Side-chain replacements in a minibinder for a CYTH domain protein

The target, a CYTH domain-containing protein from Pseudomonadota: MQEFEAKFSGFSLEKARKLLEVHGYQCVTPEKMMVRKSFHVKGNSNKWGRVRNEGDKITLTIKEITKDNDISGVQEAEVVINSFEEGESVLKMCGLYEVSFQETKREIWKKNDVEVMIDTWPGLRSFIEVESKDALTVQNACAELGLDYSHAMFGGVDVVYMKELNLPASYINKLSVITFKNPPKAAA

The starting minibinder: MDDDEDDERRELAWELFQRRMEKLQQAIKAAESPRERQALLKRQARLQEAYQRLMRRSRPFSN

Modelled complex:
């Protein structure tokens, strides 16, 4: 239930692990490959689906934007399922169509109410995400880790792709396949 | 077709957020007392929370 985060790029996996270990974080989830497929509803851009293998579980998710203009106006229904392939079949039989496939790696460390993920996306060096239920706690945790908050990134992974590979969000956000075998490549 | 307009609005919101964060970070660096610094850090946290709540309403890109 972490709502707020700050991203910091430019880590090797070993350097990130050492930083966290020295500052008293404990690894609660070792590095795992994660795989997801995203699905859209024809004629309805306010609803989308996802099947995600999270390493230790597989989830099937539907999200929908409501029209009430509430700042938190995204509703979500999610269940744990036994099969990635059967989950995507359910979505296809409900009329959704696949729009993307992505591979990532994630490792999770915790200390008190702070979670730190070490993420690796295709084509990028590892980066860390410092998360908590409020942004002040995120700021304090980053300071304790010696991270310069003026270098923090506050967007999705597209901001990391722009920083490391000079790939604009308009390009990276439309890729249908992002895999370690065929990663996005730096702009010439 | 409003996809290009939505992308432009999102990019403007990001640019405005970045400018405000940069000003706050400069003020935090220049703060002369622990009380002033703490007040500015709280303002930075509120700005970050407002922005990240706003961006949660966007349909995620293909991830």
């Amino acid at each position: 239930m972490q709502e707020f985060e700050a991203k910091f790029s430019g880590f090797s996996l070993e350097k990130a692990r050492k930083l966290l270990e020295v500052h008293g974080y404990q690894c609660v989830t070792p590095e795992k490959m994660m795989v997801r497929k995203s699905f859209h509803v024809k004629g309805n851009s306010n609803k989308w689906g996802r099947v995600r293998n999270e390493g230790d579980k597989i989830t099937l998710t539907i999200k929908e934007i409501t029209k009430d203009n509430d700042i938190s106006g995204v509703q979500e229904a999610e269940v744990v399922i036994n099969s990635f392939e059967e989950g995507e079949s359910v979505l296809k039989m409900c009329g959704l169509y696949e729009v993307s496939f992505q591979e990532t790696k994630r490792e999770i460390w915790k200390k008190n109410d702070v979670e730190v993920m070490i993420d690796t996306w295709p084509g990028l060096r590892s980066f860390i995400e410092v998360e908590s239920k409020d942004a002040l706690t995120v700021q304090n945790a980053c300071a304790e880790l010696g991270l310069d908050y003026s270098h923090a990134m506050f967007g999705g992974v597209d901001v990391v792709y722009m920083k490391e590979l000079n790939l604009p969000a308009s390009y990276i956000n439309k890729l249908s396949v992002i895999t370690f075998k065929n990663p996005p490549k730096a702009a010439a | 077709m409003d996809d290009d307009e939505d992308d432009e609005r999102r990019e403007l919101a990001w640019e405005l957020f970045q400018r405000r964060m940069e000003k706050l970070q400069q003020a935090i660096k220049a703060a002369e007392s622990p009380r002033e610094r703490q007040a500015l850090l709280k303002r930075q946290a509120r700005l970050q929370e407002a922005y990240q709540r706003l961006m949660r309403r966007s349909r995620p890109f293909s991830n």

The binder's first helix lies against target Ser150, Phe154 and Val159. Its second runs past target Gln139, Ala135 and Phe4, and its tail reaches target His40, Trp48 and Asn173. Every structure and outcome here comes from computer modelling, and none is confirmed by experiment. Each candidate is compared with the current lead, initially the starting design.

What follows from D7Y with Q25N? In the first helix, binder Asp7 has no steady contact and Gln25 rests against target Ser150.

Prediction: The pair is predicted to stabilize the complex and becomes the current lead. Tyr7 lies against target Ser170 and Asn173 and hydrogen-bonds to the Ser170 backbone, while Asn25 keeps the Ser150 contact. The ring plausibly adds contact surface, but neither replacement is tested alone.

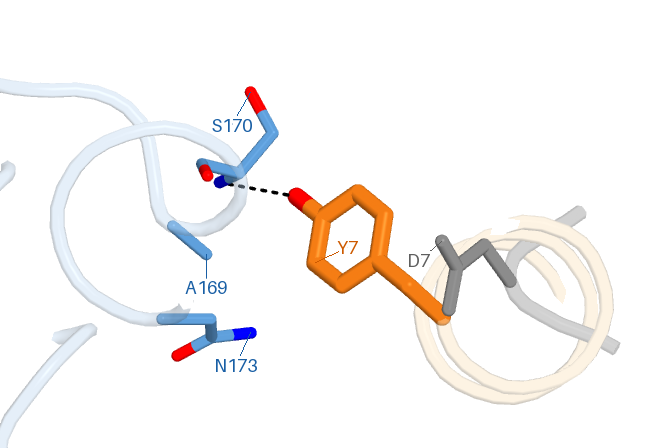
D7Y beside target Ser170 and Asn173, with the old side chain gray, the new one orange and target residues blue. Dashes in these pictures mark polar contacts in a single prediction; the discussion ignores those that don't recur across predictions.

Binder Arg57, ending the second helix, hydrogen-bonds to the target Asp70 backbone, and Ser58 grazes target Trp48. How do R57M and S58W fare?

Prediction: Computed binding is essentially unchanged, so the lead stays. Met57 settles against target Asn69, Asp70 and Ile71, while Trp58 finds no lasting partner. Packing may compensate for the lost hydrogen bond.

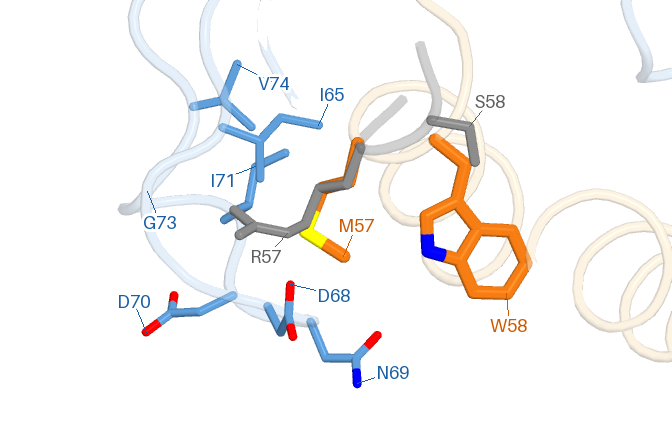
R57M and S58W, with target Asn69, Asp70 and Ile71.

Binder Arg56 hydrogen-bonds to the target Glu3 backbone, and Pro60, in the tail, leans on target Trp48. What if R56E and P60E make both acidic?

Prediction: Predicted affinity is far lower. Glu56 contacts target Val74 instead, and Glu60 only brushes target His40 and Trp48. Reversing a charge near Glu3 and exchanging a nonpolar ring for a carboxylate could each contribute.

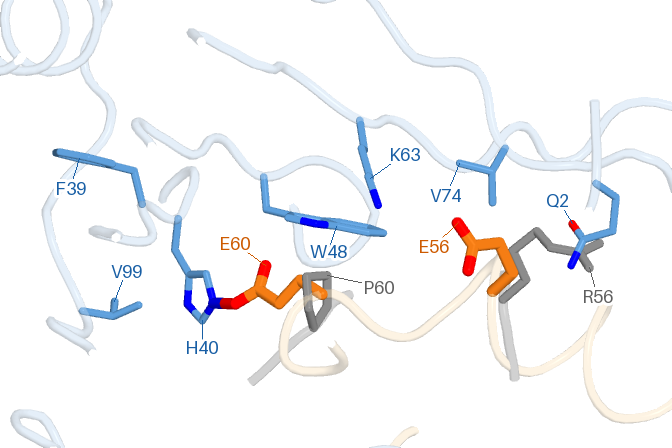
R56E and P60E, with target His40, Trp48 and Val74.

Further along the tail, the backbone of binder Ser62 hydrogen-bonds to target Gln102. What does S62L do?

Prediction: It is predicted to be tolerated, without displacing the lead. Leu62 keeps that bond, which needs no particular side chain, and meets target Trp121, Val157, Ile172 and Asn173. The added contacts bring no evident benefit.

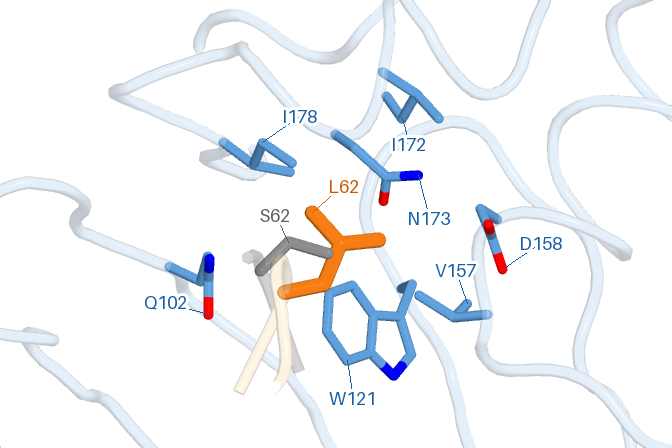
S62L among target Gln102, Trp121, Val157, Ile172 and Asn173.

Binder Tyr51, in the second helix, makes only glancing contact with target Phe154. What is the effect of Y51M?

Prediction: A large predicted loss. Met51 holds no steady contact, and binder Arg57 and Arg59 lose hydrogen bonds to the target. The local contacts do not explain this; perhaps the ring supports the binder's own shape.

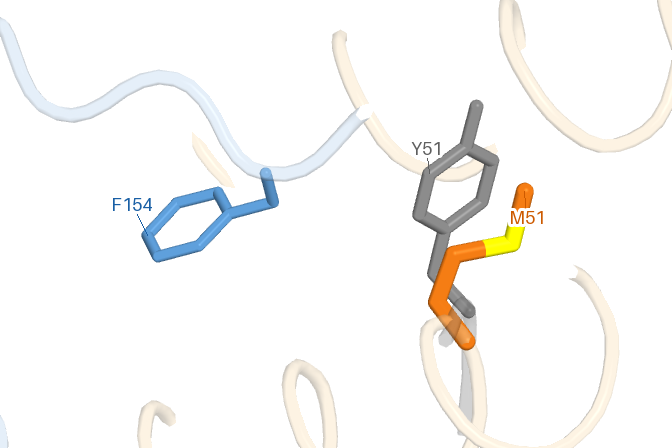
Y51M near target Phe154.

Binder Trp14 sits against target Val159, while the terminal Asn63 skims target Arg36, Gln102 and Trp121. Where do W14Q and N63F take the design?

Prediction: Computed binding holds about level, and the lead is retained. Gln14 hardly reaches the target, whereas Phe63 nestles against target Trp121, Val157, Ile172 and Asn173. One aromatic contact may offset the loss of another.

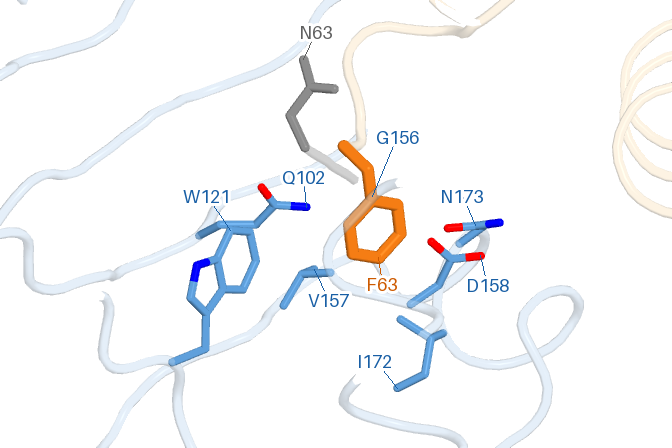
N63F among target Trp121, Val157, Ile172 and Asn173.

Binder Pro60 still rests on target Trp48. What comes of P60F?

Prediction: The replacement is predicted to be advantageous and joins D7Y and Q25N in the current lead. Phe60 lies against target Asn173. Elsewhere, binder Arg10 gains a salt bridge to target Asp158, and Tyr51 closes onto target Phe154. Exchanging proline for a large aromatic residue probably lets the tail, and the interface around it, settle differently.

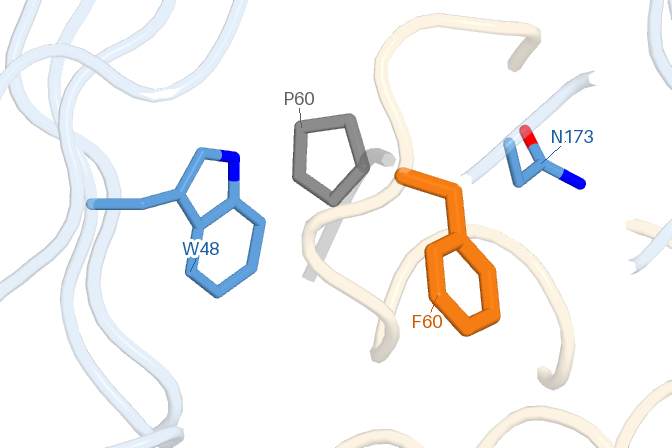
P60F with target Trp48 and Asn173.

In the first helix, binder Met21 presses on target Phe154; Asn63 now just grazes target Gly156. How do M21R and N63H compare?

Prediction: Computed binding goes down, and the pair is dropped. Arg21 keeps the Phe154 contact and hydrogen-bonds to the backbone of target Tyr149, Ser150 and Ala152, while His63 bonds to target Glu5. The new bonds may not repay the cost of taking polar groups out of water.

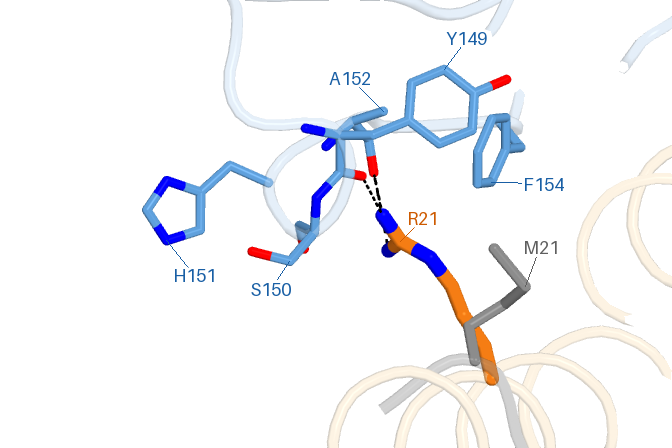
M21R with target Tyr149, Ser150, Ala152 and Phe154.

Binder Asp6 has no regular partner, while Ser62 now hydrogen-bonds to target Asp158, Asn173 and the Val157 backbone. What about D6R with S62L?

Prediction: Together they are predicted to destabilize the complex. Arg6 only skims target Ser45 and Asn46, and Leu62 touches target Val157 and Asn173 without those hydrogen bonds. Serine may matter more in this lead than when leucine was tolerated, though D6R could also be responsible.

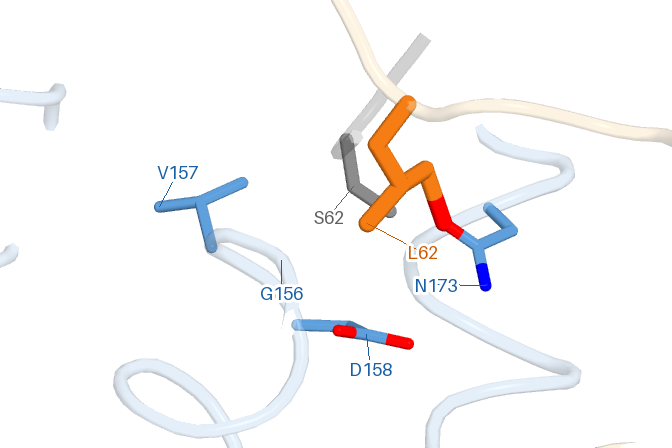
S62L beside target Val157, Asp158 and Asn173.

And M21R by itself, at the binder methionine lying on target Phe154?

Prediction: Predicted affinity is much lower. Arg21 makes the same backbone bonds as before, but binder Arg53 and Arg57 lose contact with target Ser72. An uncharged side chain seems to suit the Phe154 ring better, and N63H may have softened the earlier loss.

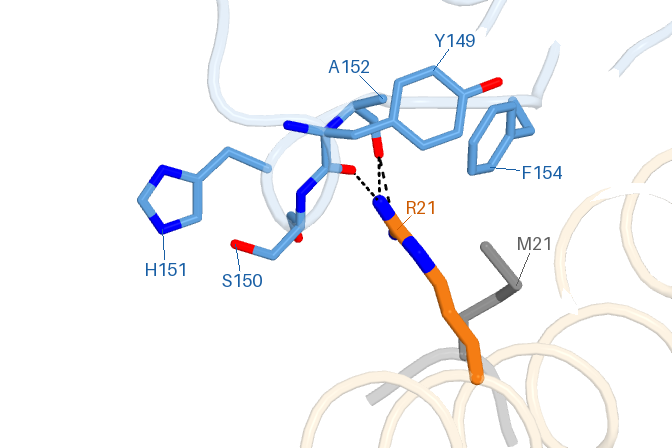
M21R with target Phe154 and the neighbouring Tyr149, Ser150 and Ala152.

Binder Met55 has no stable contact, whereas Phe61 sits among target Gln102, Trp121, Ile172, Asn173 and Ile178. What do M55D and F61P bring?

Prediction: The combination is predicted to be severely damaging, and the binder shifts position. Asp55 remains unpartnered, and Pro61 meets target Trp48 instead. Vacating a largely hydrophobic pocket is a likely cause, although aspartate may also weaken the second helix.

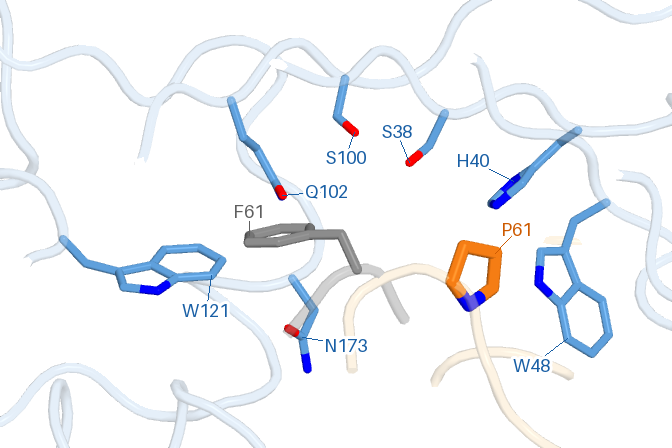
F61P with target Trp48, Gln102, Trp121 and Asn173.

Binder Arg59 hydrogen-bonds to target His40 and lies along Ser45 and Trp48; Asn63 is scarcely engaged. What results from R59Q and N63E?

Prediction: A predicted loss. Glu63 forms salt bridges with target Arg50 and Lys63, but Gln59 merely brushes target Trp48. The new charge pairs apparently cannot make up for arginine's reach and flat surface.

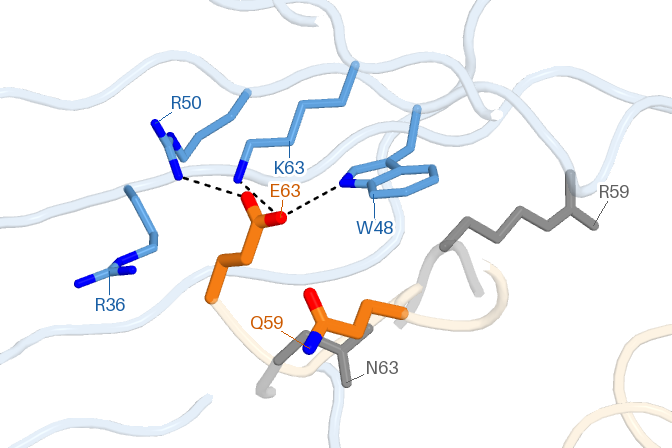
N63E and R59Q with target Trp48, Arg50 and Lys63, the old binder superimposed on the new pose.

Binder Gln48, midway along the second helix, touches target Ala135 and Phe154 and hydrogen-bonds to Tyr149 and the Glu5 backbone. How does Q48E, similar in shape but charged, behave?

Prediction: Computed binding goes down sharply. Glu48 keeps the packing and bonds to target Gln139 and Tyr149, but loses the bond to Glu5. Glutamate lacks the amide's hydrogen donor, and its charge is probably costly in these enclosed surroundings.

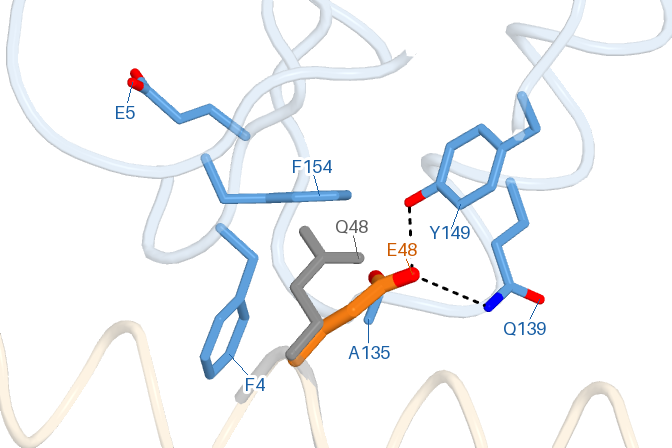
Q48E among target Glu5, Ala135, Gln139, Tyr149 and Phe154.

Binder Leu41, in the second helix, meets target Gln139 through packing and a backbone hydrogen bond, and Arg59 holds target His40, Ser45 and Trp48. What happens with L41T and R59Y?

Prediction: They are predicted to destabilize the complex greatly, and the binder moves. Thr41 scarcely reaches target Leu136 and Gln139, while Tyr59 keeps only Trp48. Loosening two distant attachment points may explain this, but their shares cannot be separated.

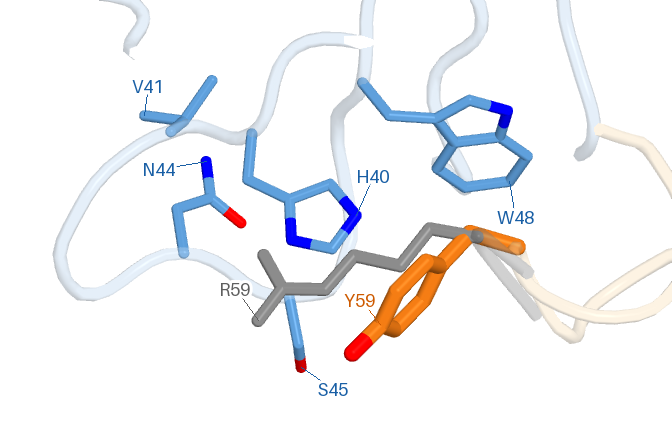
R59Y with target His40, Ser45 and Trp48.

Binder Arg57 now lies against target Ile65, Ile71 and Ser72, hydrogen-bonding to the backbone of Ile71 and Gly73. What does R57L do?

Prediction: Predicted affinity is far lower, and the binder cannot be placed reliably, so its new contacts are unknown. Methionine was tolerated alongside S58W in an earlier lead; the shorter, branched leucine may fit less well, or the arginine's bonds may matter more now.

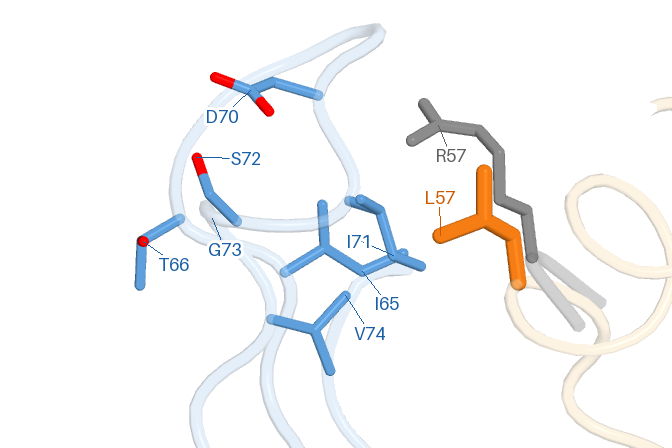
R57L with target Ile65, Ile71, Ser72 and Gly73.

Binder Leu41 adjoins target Gln139, and Tyr51 rests on target Phe154. How do L41I and Y51M fare together?

Prediction: The predicted loss is large, and the model finds no trustworthy arrangement of the complex. Y51M was predicted to be damaging alone and may suffice here, leaving isoleucine's effect unresolved.

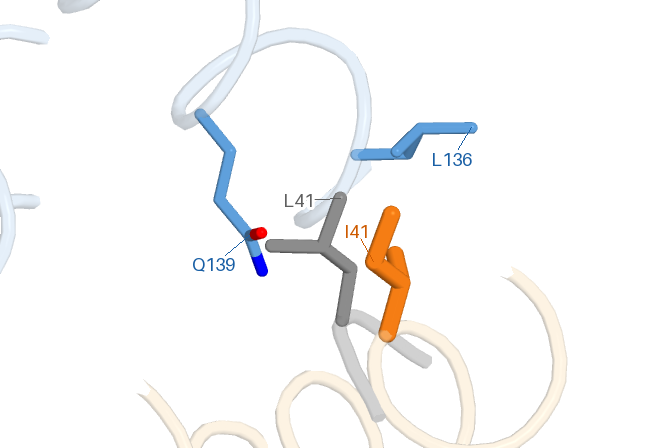
L41I near target Leu136 and Gln139.

The best design overall carries D7Y, Q25N and P60F, with a confidently modelled interface and higher predicted affinity than the start: MDDDEDYERRELAWELFQRRMEKLNQAIKAAESPRERQALLKRQARLQEAYQRLMRRSRFFSN

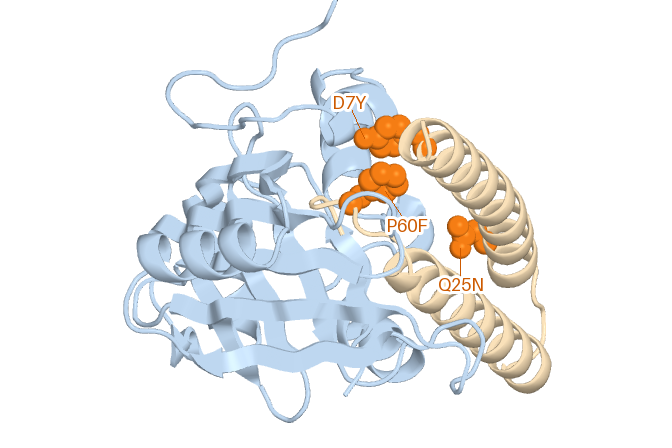
The whole final complex, target pale blue and binder pale orange, with side chains that differ from the start as orange spheres.

What does this target want from a binder? Around target Phe154, the predictions favor uncharged side chains: methionine at binder position 21, tyrosine at 51 and the glutamine amide at 48. Near target Asn173 they favor phenylalanine at 60 and, on evidence from paired replacements, tyrosine at 7 and phenylalanine at 61. Arginine at 57 suits the backbone of the target's Ile71 loop. Paired replacements also suggest keeping Arg56 and Arg59 and, less firmly, Ser62 and Leu41.

The predictions argue against putting charge beside Phe154, emptying the pocket at target Trp121, or trading the binder's contacting arginines for acidic or short side chains. New hydrogen bonds and salt bridges do not guarantee a predicted gain, and even a residue with little target contact can be costly to replace.